A phenylalanine on a beta strand, with a second phenylalanine and an arginine close by, marks the site considered here on the ATP synthase epsilon chain from Bacillota.

Target sequence: MAESTQSLEVVTPQRKVFRDDVEFVIVPGAEGELGFLPRHTALVSNLKFGEIRVVHEGKKYKGFLAGGFVEVRDSRVTIFTRAAERSEEIDRARAEAARERAEKRLAARTPDIDIARAEFALKRALTRLKISENIK

Starting minibinder, 77 residues: MSDEEIKKELEEILKKYMDKPESEFEELFRELKDFIKKYNASLSLVFSAFKKIFNRGDEKSYQIAEVLISVMEELFQ

The binder lays helices 3 and 4 across the target's Phe69 and Phe80, reaching the charged Glu71 and Arg82 and a loop containing Pro13. All structures here are predictions, and the outcomes are calculated from them rather than measured. Each trial alters the parent, meaning the best design so far, and every change is to a binder residue.

## Trial 1: Positions 54 and 73

Problem: Binder Phe54 rests on the target's Val11, Thr12, Pro13 and Arg15, while binder Glu73 touches target Phe69 and pairs with Arg82. What does F54K+E73D do?

Solution: It ranks worse, with no reliable pose to inspect. Lysine lacks the flat ring and aspartate has less reach than glutamate, so either could be responsible.

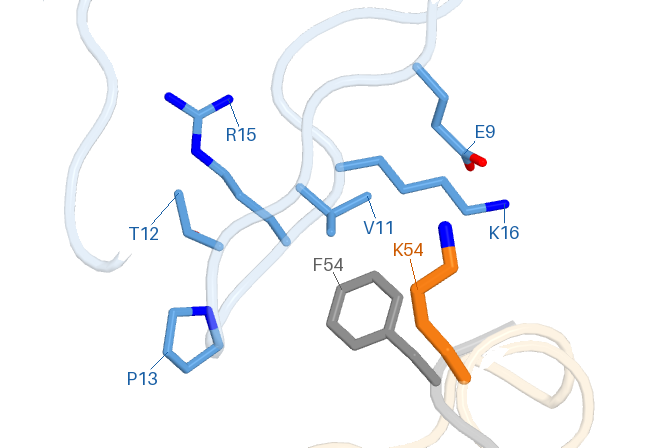
F54K overlaid on the parent's pose near target Val11, Pro13 and Arg15, with the old side chain gray, the new orange and target residues blue. Here and below, any dashes link polar atoms that lie close in one sampled model; the text counts only contacts that most of the models share.

## Trial 2: Positions 43 and 69

Problem: Binder Leu43 contacts target Val44 and Phe69, and binder Ile69 contacts target Phe69 and Phe80. How does L43R+I69L fare?

Solution: This variant ranks far worse and cannot be placed confidently. A charge against nonpolar surface is a plausible cost, though leucine's different branching may also matter.

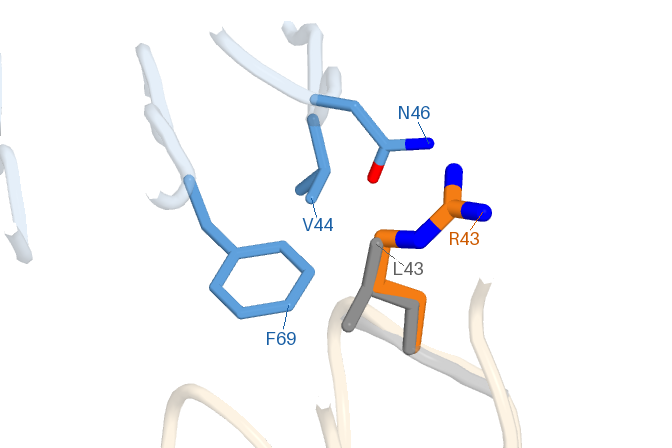
L43R overlaid on the parent's pose beside target Val44, Asn46 and Phe69.

## Trial 3: Two glutamates

Problem: Binder Glu66 and Glu73 both form salt bridges with target Arg82, and touch Pro13 and Phe69 respectively. What follows from E66L+E73V?

Solution: Binding is predicted to be far weaker, and the pose is uncertain. Neither replacement carries a charge, which probably leaves the arginine short of partners.

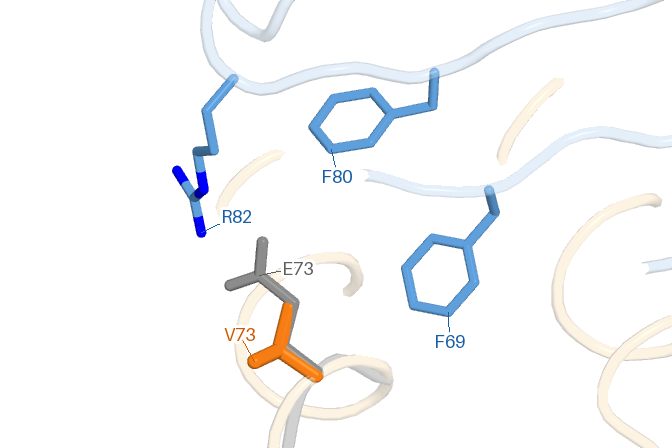
E73V superimposed on the parent's pose, with target Phe69, Phe80 and Arg82.

## Trial 4: Positions 47 and 54

Problem: Binder Phe47 lies against target Phe69, Glu71 and Phe80, while binder Phe54 covers the target's Pro13 region. Where does F47N+F54Q rank?

Solution: It ranks worse than the parent. No dependable pose emerges, but two polar amides presumably cover this surface less well than two rings.

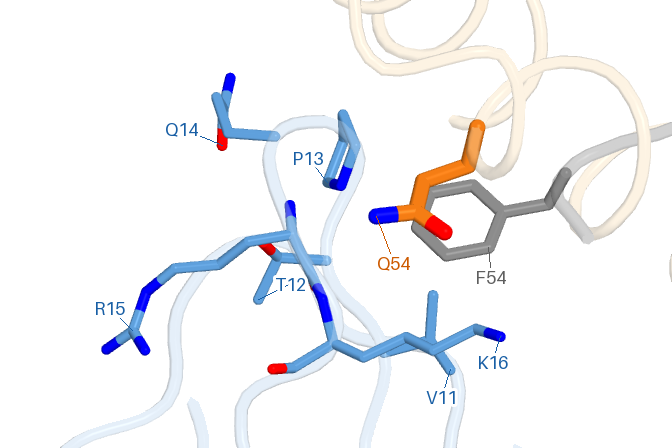
F54Q beside the target stretch from Val11 to Lys16.

## Trial 5: Positions 51 and 69

Problem: Binder Lys51 pairs with target Glu71, and binder Ile69 touches both target phenylalanines. What happens with K51Q+I69V?

Solution: The variant is predicted to bind more weakly, with its placement unresolved. The cause could be the missing charge, valine's smaller size, or both.

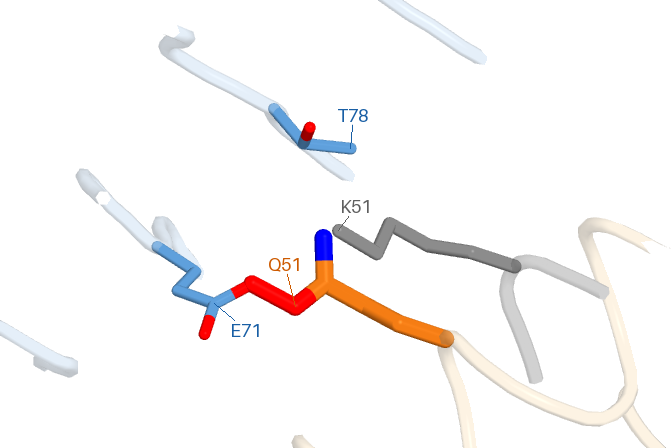
K51Q with target Glu71 and Thr78.

## Trial 6: Positions 47 and 73

Problem: Binder Phe47 meets target Phe69, Glu71 and Phe80, and binder Glu73 meets target Phe69 and Arg82. How does F47L+E73W compare?

Solution: It ranks far worse and yields no trustworthy pose. Leucine offers less surface than phenylalanine, and bulky tryptophan cannot form a salt bridge, so both may contribute.

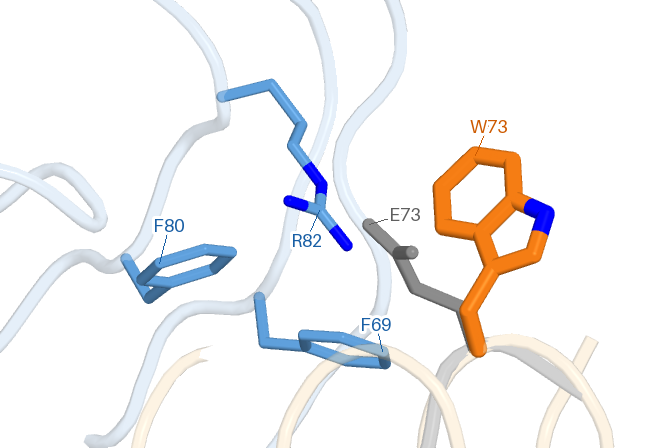
E73W laid onto the parent's pose near target Phe69, Phe80 and Arg82.

## Trial 7: Positions 50 and 76

Problem: Binder Phe50 leans on target Phe80, and binder Phe76 makes a backbone hydrogen bond to target Asn46. What comes of F50M+F76N?

Solution: Predicted binding weakens. A backbone bond needs no particular side chain, and without a reliable pose the contacts leave this result unexplained.

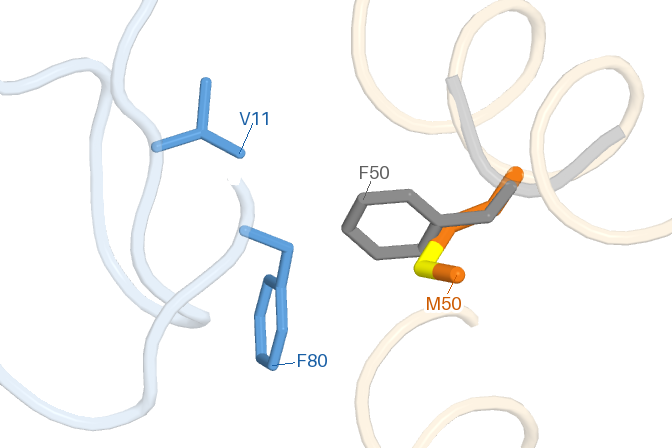
F50M overlaid on the parent's pose beside target Val11 and Phe80.

## Trial 8: Positions 50 and 54

Problem: One helical turn apart, binder Phe50 touches target Phe80 and binder Phe54 touches target Val11, Thr12, Pro13 and Arg15. What does F50L+F54W do?

Solution: It ranks far better and becomes the parent. Leu50 keeps the contact with target Phe80. Trp54 lies against target Val11, Pro13, Arg15, Lys16 and Phe80, and hydrogen bonds to the backbone of Thr12 and Pro13. Elsewhere, binder Leu43 gains target Ser45, binder Phe47 gains target Val44 and Val70, and binder Ile69 loses target Phe80.

A ring bearing a hydrogen bond donor seems to suit this mix of nonpolar surface and accessible backbone. The smaller leucine may make room for it, so the credit cannot be divided.

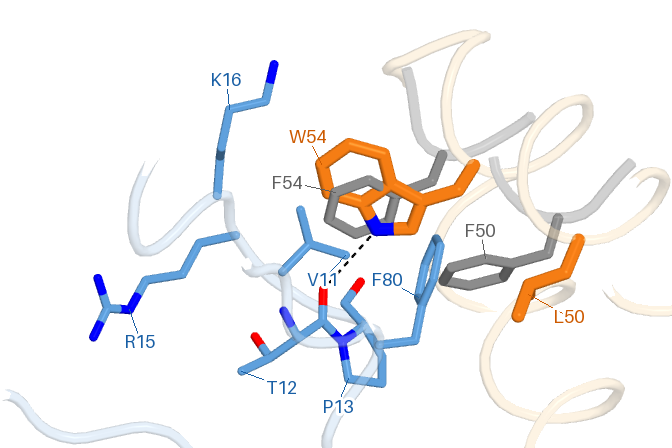
F50L+F54W with target Val11, Thr12, Pro13, Arg15, Lys16 and Phe80.

## Trial 9: Positions 54 and 70

Problem: Binder Trp54 bonds to the target backbone around Pro13, and binder Ser70 hydrogen bonds to target Arg82. How does W54Q+S70Q fare?

Solution: Far weaker binding is predicted. Gln54 retains only target Val11 and Phe80, Gln70 finds no lasting contact, and binder Glu66 loses its salt bridge to Arg82. Hydrogen bonding groups apparently help only when held in the proper place.

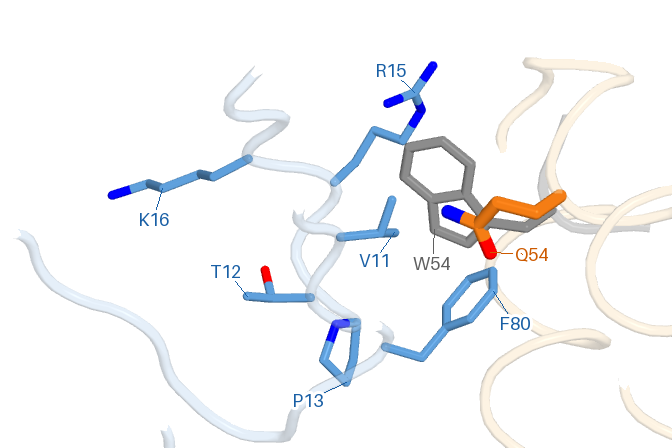
W54Q near target Val11, Thr12, Pro13 and Phe80.

## Trial 10: Positions 54 and 69

Problem: Binder Trp54 spans from the target's Pro13 loop to Phe80, while binder Ile69 now touches only Pro13. Where does W54Y+I69F rank?

Solution: It ranks better, and both changes pass into the new parent. Tyr54 contacts target Val11, Pro13, Lys16 and Phe80, and hydrogen bonds to the backbone of Thr12 and Arg15. The binder's new Phe69 reaches target Pro13, Gly68, Phe69, Phe80, Thr81 and Arg82. Target Phe69 gains binder Phe76 but loses binder Glu73, and binder Phe47 leaves target Val44.

Tyrosine probably preserves the pairing of ring and donor while phenylalanine fills space that isoleucine leaves open, although neither change is tested alone.

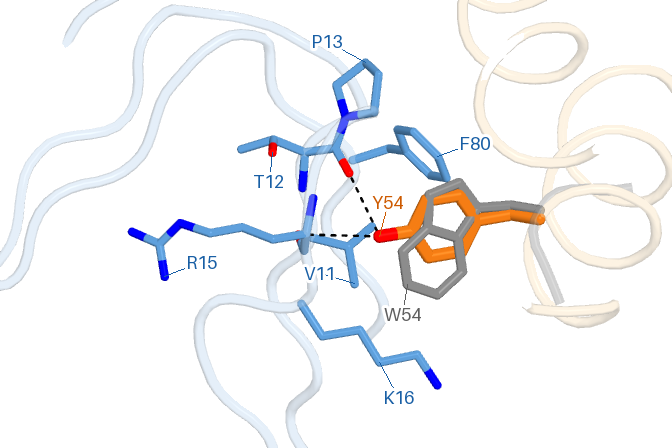
W54Y among target Val11, Thr12, Pro13, Arg15, Lys16 and Phe80.

## Trial 11: Positions 52 and 54

Problem: Binder Lys52 has no consistent target contact, whereas binder Tyr54 sits against the target's Pro13 region and Phe80. What follows from K52N+Y54A?

Solution: The pair ranks worse. Asn52 stays off the interface, Ala54 reaches only target Phe80, and binder Glu66 loses a hydrogen bond to target Gln14. Removing the tyrosine is the likelier cause.

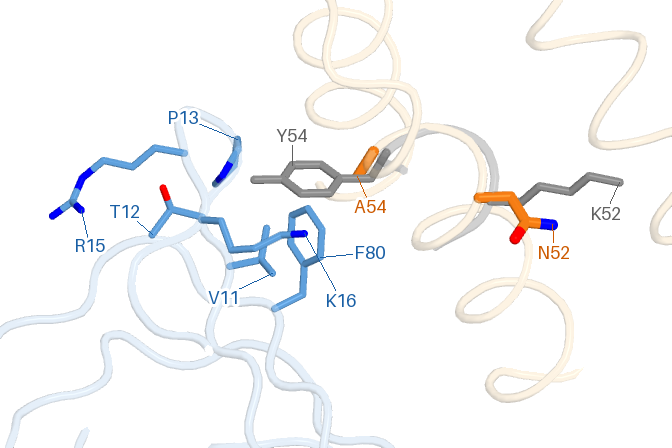
K52N+Y54A with target Val11, Pro13, Lys16 and Phe80.

## Trial 12: Tyr54 and binder Phe69

Problem: Both of these binder rings touch target Pro13 and Phe80, among other residues. What happens with Y54R+F69N?

Solution: The design is predicted to bind far more weakly, and its position on the target is unclear. Charged and polar groups are probably poor substitutes over this largely nonpolar patch.

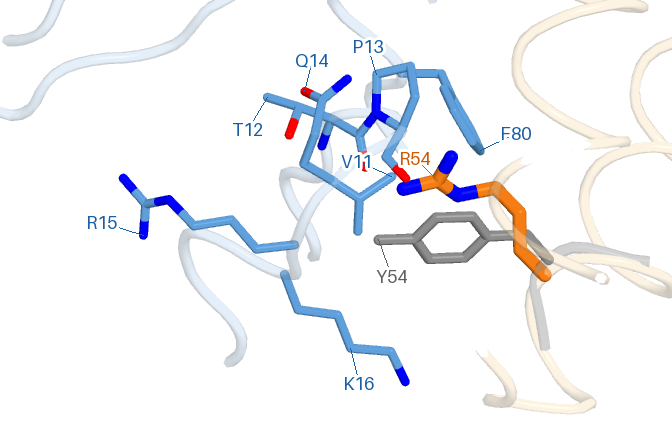
Y54R superimposed on the parent's pose near target Pro13, Arg15, Lys16 and Phe80.

## Trial 13: Positions 62 and 69

Problem: Binder Tyr62 only grazes target Pro13 and Gln14, while binder Phe69 nestles among target Pro13, Phe69, Phe80 and their neighbors. How does Y62I+F69G compare?

Solution: It ranks far worse, without a credible pose. Glycine removes the side chain and tends to destabilize helices, making it the stronger suspect.

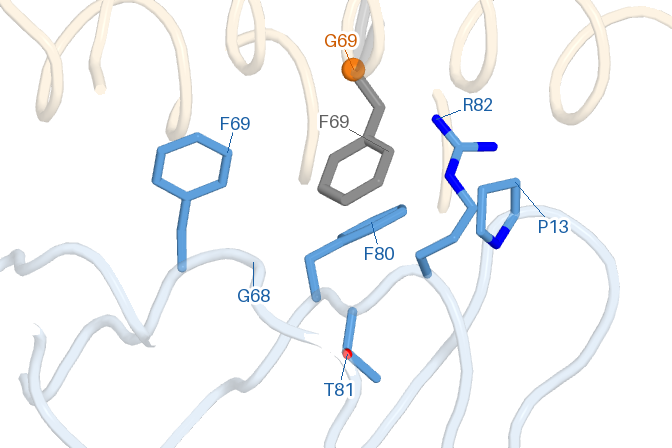
F69G laid onto the parent's pose, with target Pro13, Phe69, Phe80 and Arg82.

## Trial 14: Tyr54 and Ser70

Problem: Binder Tyr54 bonds to the backbone of target Thr12 and Arg15, and binder Ser70 bonds to target Arg82. What does Y54D+S70D do?

Solution: Predicted binding is much weaker. Asp70 forms a salt bridge with target Arg82, but Asp54 keeps only Phe80. The new ion pair seemingly cannot offset losing the ring and putting a charge beside nonpolar surface.

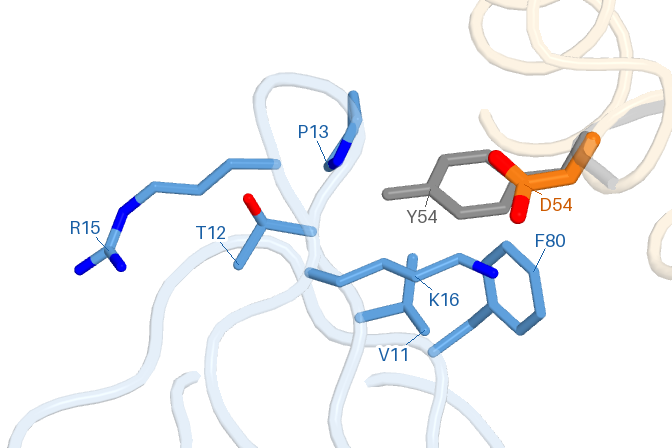
Y54D beside target Thr12, Arg15, Lys16 and Phe80.

## Trial 15: Positions 66 and 76

Problem: Binder Glu66 touches target Pro13, hydrogen bonds to Gln14 and pairs with Arg82. Binder Phe76 contacts target Asn46 and Phe69. Where does E66Y+F76L rank?

Solution: It ranks far worse. Tyr66 touches target Pro13 and Arg82 and hydrogen bonds to the latter, but the salt bridge and Gln14 bond are gone. Leu76 keeps the backbone bond to target Asn46 while losing Phe69, and binder Tyr54 loses target Pro13. Lost charge and lost packing may both count.

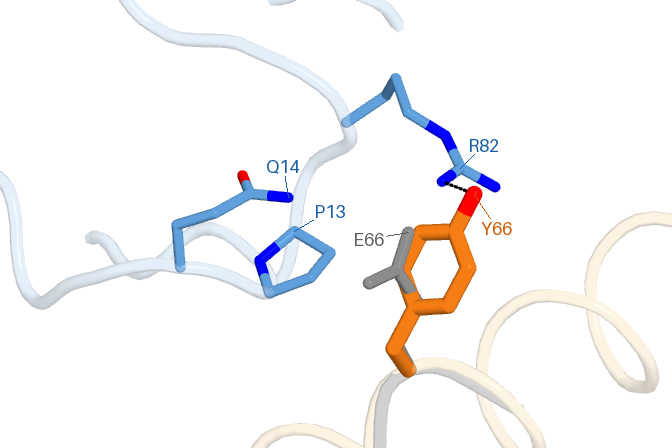
E66Y with target Pro13, Gln14 and Arg82.

## Trial 16: Positions 15 and 54

Problem: Binder Lys15, in helix 1, makes no persistent target contact, while binder Tyr54 covers the target's Pro13 region. What comes of K15D+Y54A?

Solution: Weaker binding is expected. Asp15 finds no target partner, Ala54 touches only target Phe80, and binder Glu66 loses its bond to target Gln14. This repeats trial 11 with a different accompanying change, strengthening the inference that the tyrosine matters.

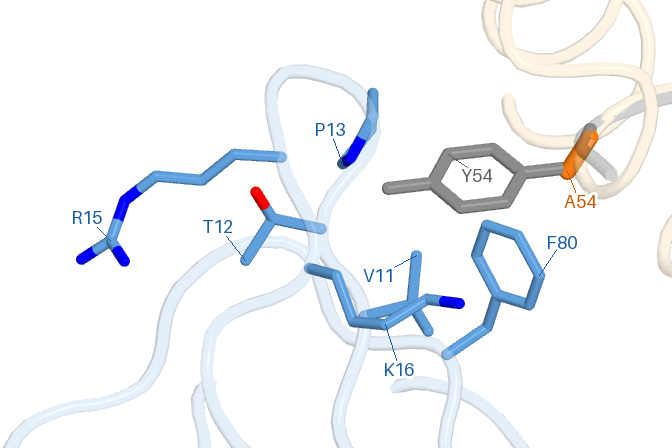
Y54A near target Val11, Thr12, Pro13 and Phe80.

## Trial 17: Two tyrosines

Problem: Binder Tyr54 engages the target's Pro13 region closely, whereas binder Tyr62 just brushes Pro13 and Gln14. How does Y54S+Y62F fare?

Solution: This one ranks worse. Phe62 settles against target Pro13, Gln14 and Arg15, but Ser54 retains only Phe80. Binder Phe47 loses target Val70, and binder Glu66 loses its Gln14 bond. Serine has a hydroxyl but is probably too short to deliver it to the target backbone.

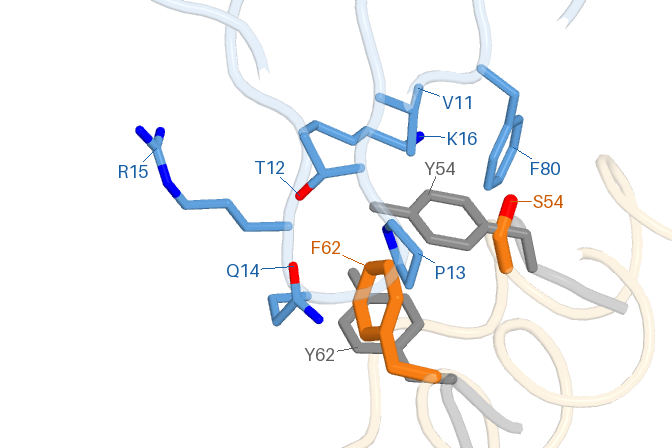
Y54S+Y62F with target Pro13, Gln14, Arg15 and Phe80.

## Trial 18: Positions 43 and 77

Problem: Binder Leu43 rests on target Val44 and Phe69, and the binder's terminal Gln77 skims target Asn46, Leu47, Gly68 and Phe69. What happens with L43W+Q77I?

Solution: The variant ranks far worse and has no dependable placement. Tryptophan may be too large for the leucine's space, though no contacts confirm this.

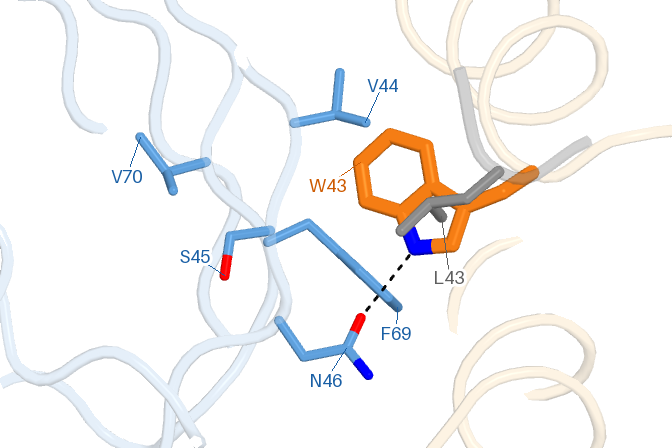
L43W overlaid on the parent's pose near target Val44, Asn46 and Phe69.

## Trial 19: Positions 50 and 69

Problem: Binder Leu50 touches target Phe80, and binder Phe69 contacts both target phenylalanines and their surroundings. What follows from L50M+F69S?

Solution: Binding is predicted to weaken greatly. Met50 still meets target Phe80, but Ser69 scarcely reaches target Phe69. That ring regains binder Glu73 and loses binder Phe76, while binder Glu66 loses its links to target Gln14 and Arg82. The missing binder ring probably matters most, perhaps because it also steadies neighboring contacts.

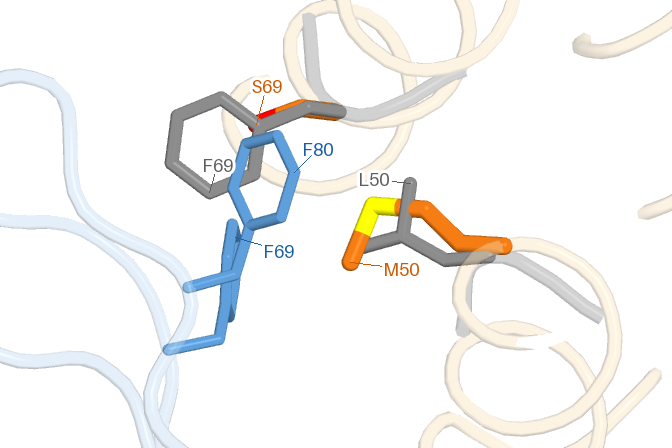
L50M+F69S with the parent laid onto the variant's pose, beside target Phe69 and Phe80.

## What the target wants

The best design comes from trial 10. It differs from the start by F50L+F54Y+I69F, ranks far better, and has a confidently predicted interface.

Final sequence: MSDEEIKKELEEILKKYMDKPESEFEELFRELKDFIKKYNASLSLVFSALKKIYNRGDEKSYQIAEVLFSVMEELFQ

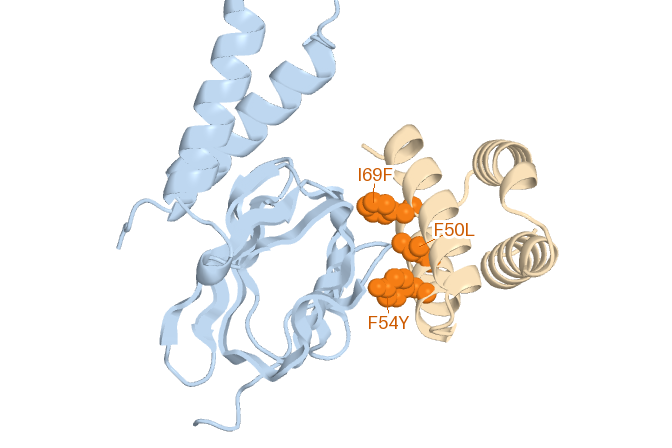
The final complex, with the target pale blue, the binder pale orange and the side chains of F50L+F54Y+I69F as orange spheres.

The predictions favor a nonpolar center over the target's Phe69 and Phe80, supplied by binder Leu43, Phe47, Leu50, Phe69, Met72 and Phe76. At binder position 69, phenylalanine makes the broadest contact seen there. At position 54, they favor an aromatic ring with a hydrogen bond donor, tyrosine or tryptophan, which covers target Val11 and Pro13 while bonding to nearby backbone.

Around that center they favor complementary polar groups: binder Glu66, Ser70 and Glu73 for target Arg82, and binder Lys51 for target Glu71.

Designs rank worse with nonaromatic residues at binder position 54, small or polar ones at 69, arginine or tryptophan at 43, or uncharged replacements for the salt bridge partners. Because every trial pairs two changes, these preferences are inferences, best supported at positions 54 and 69.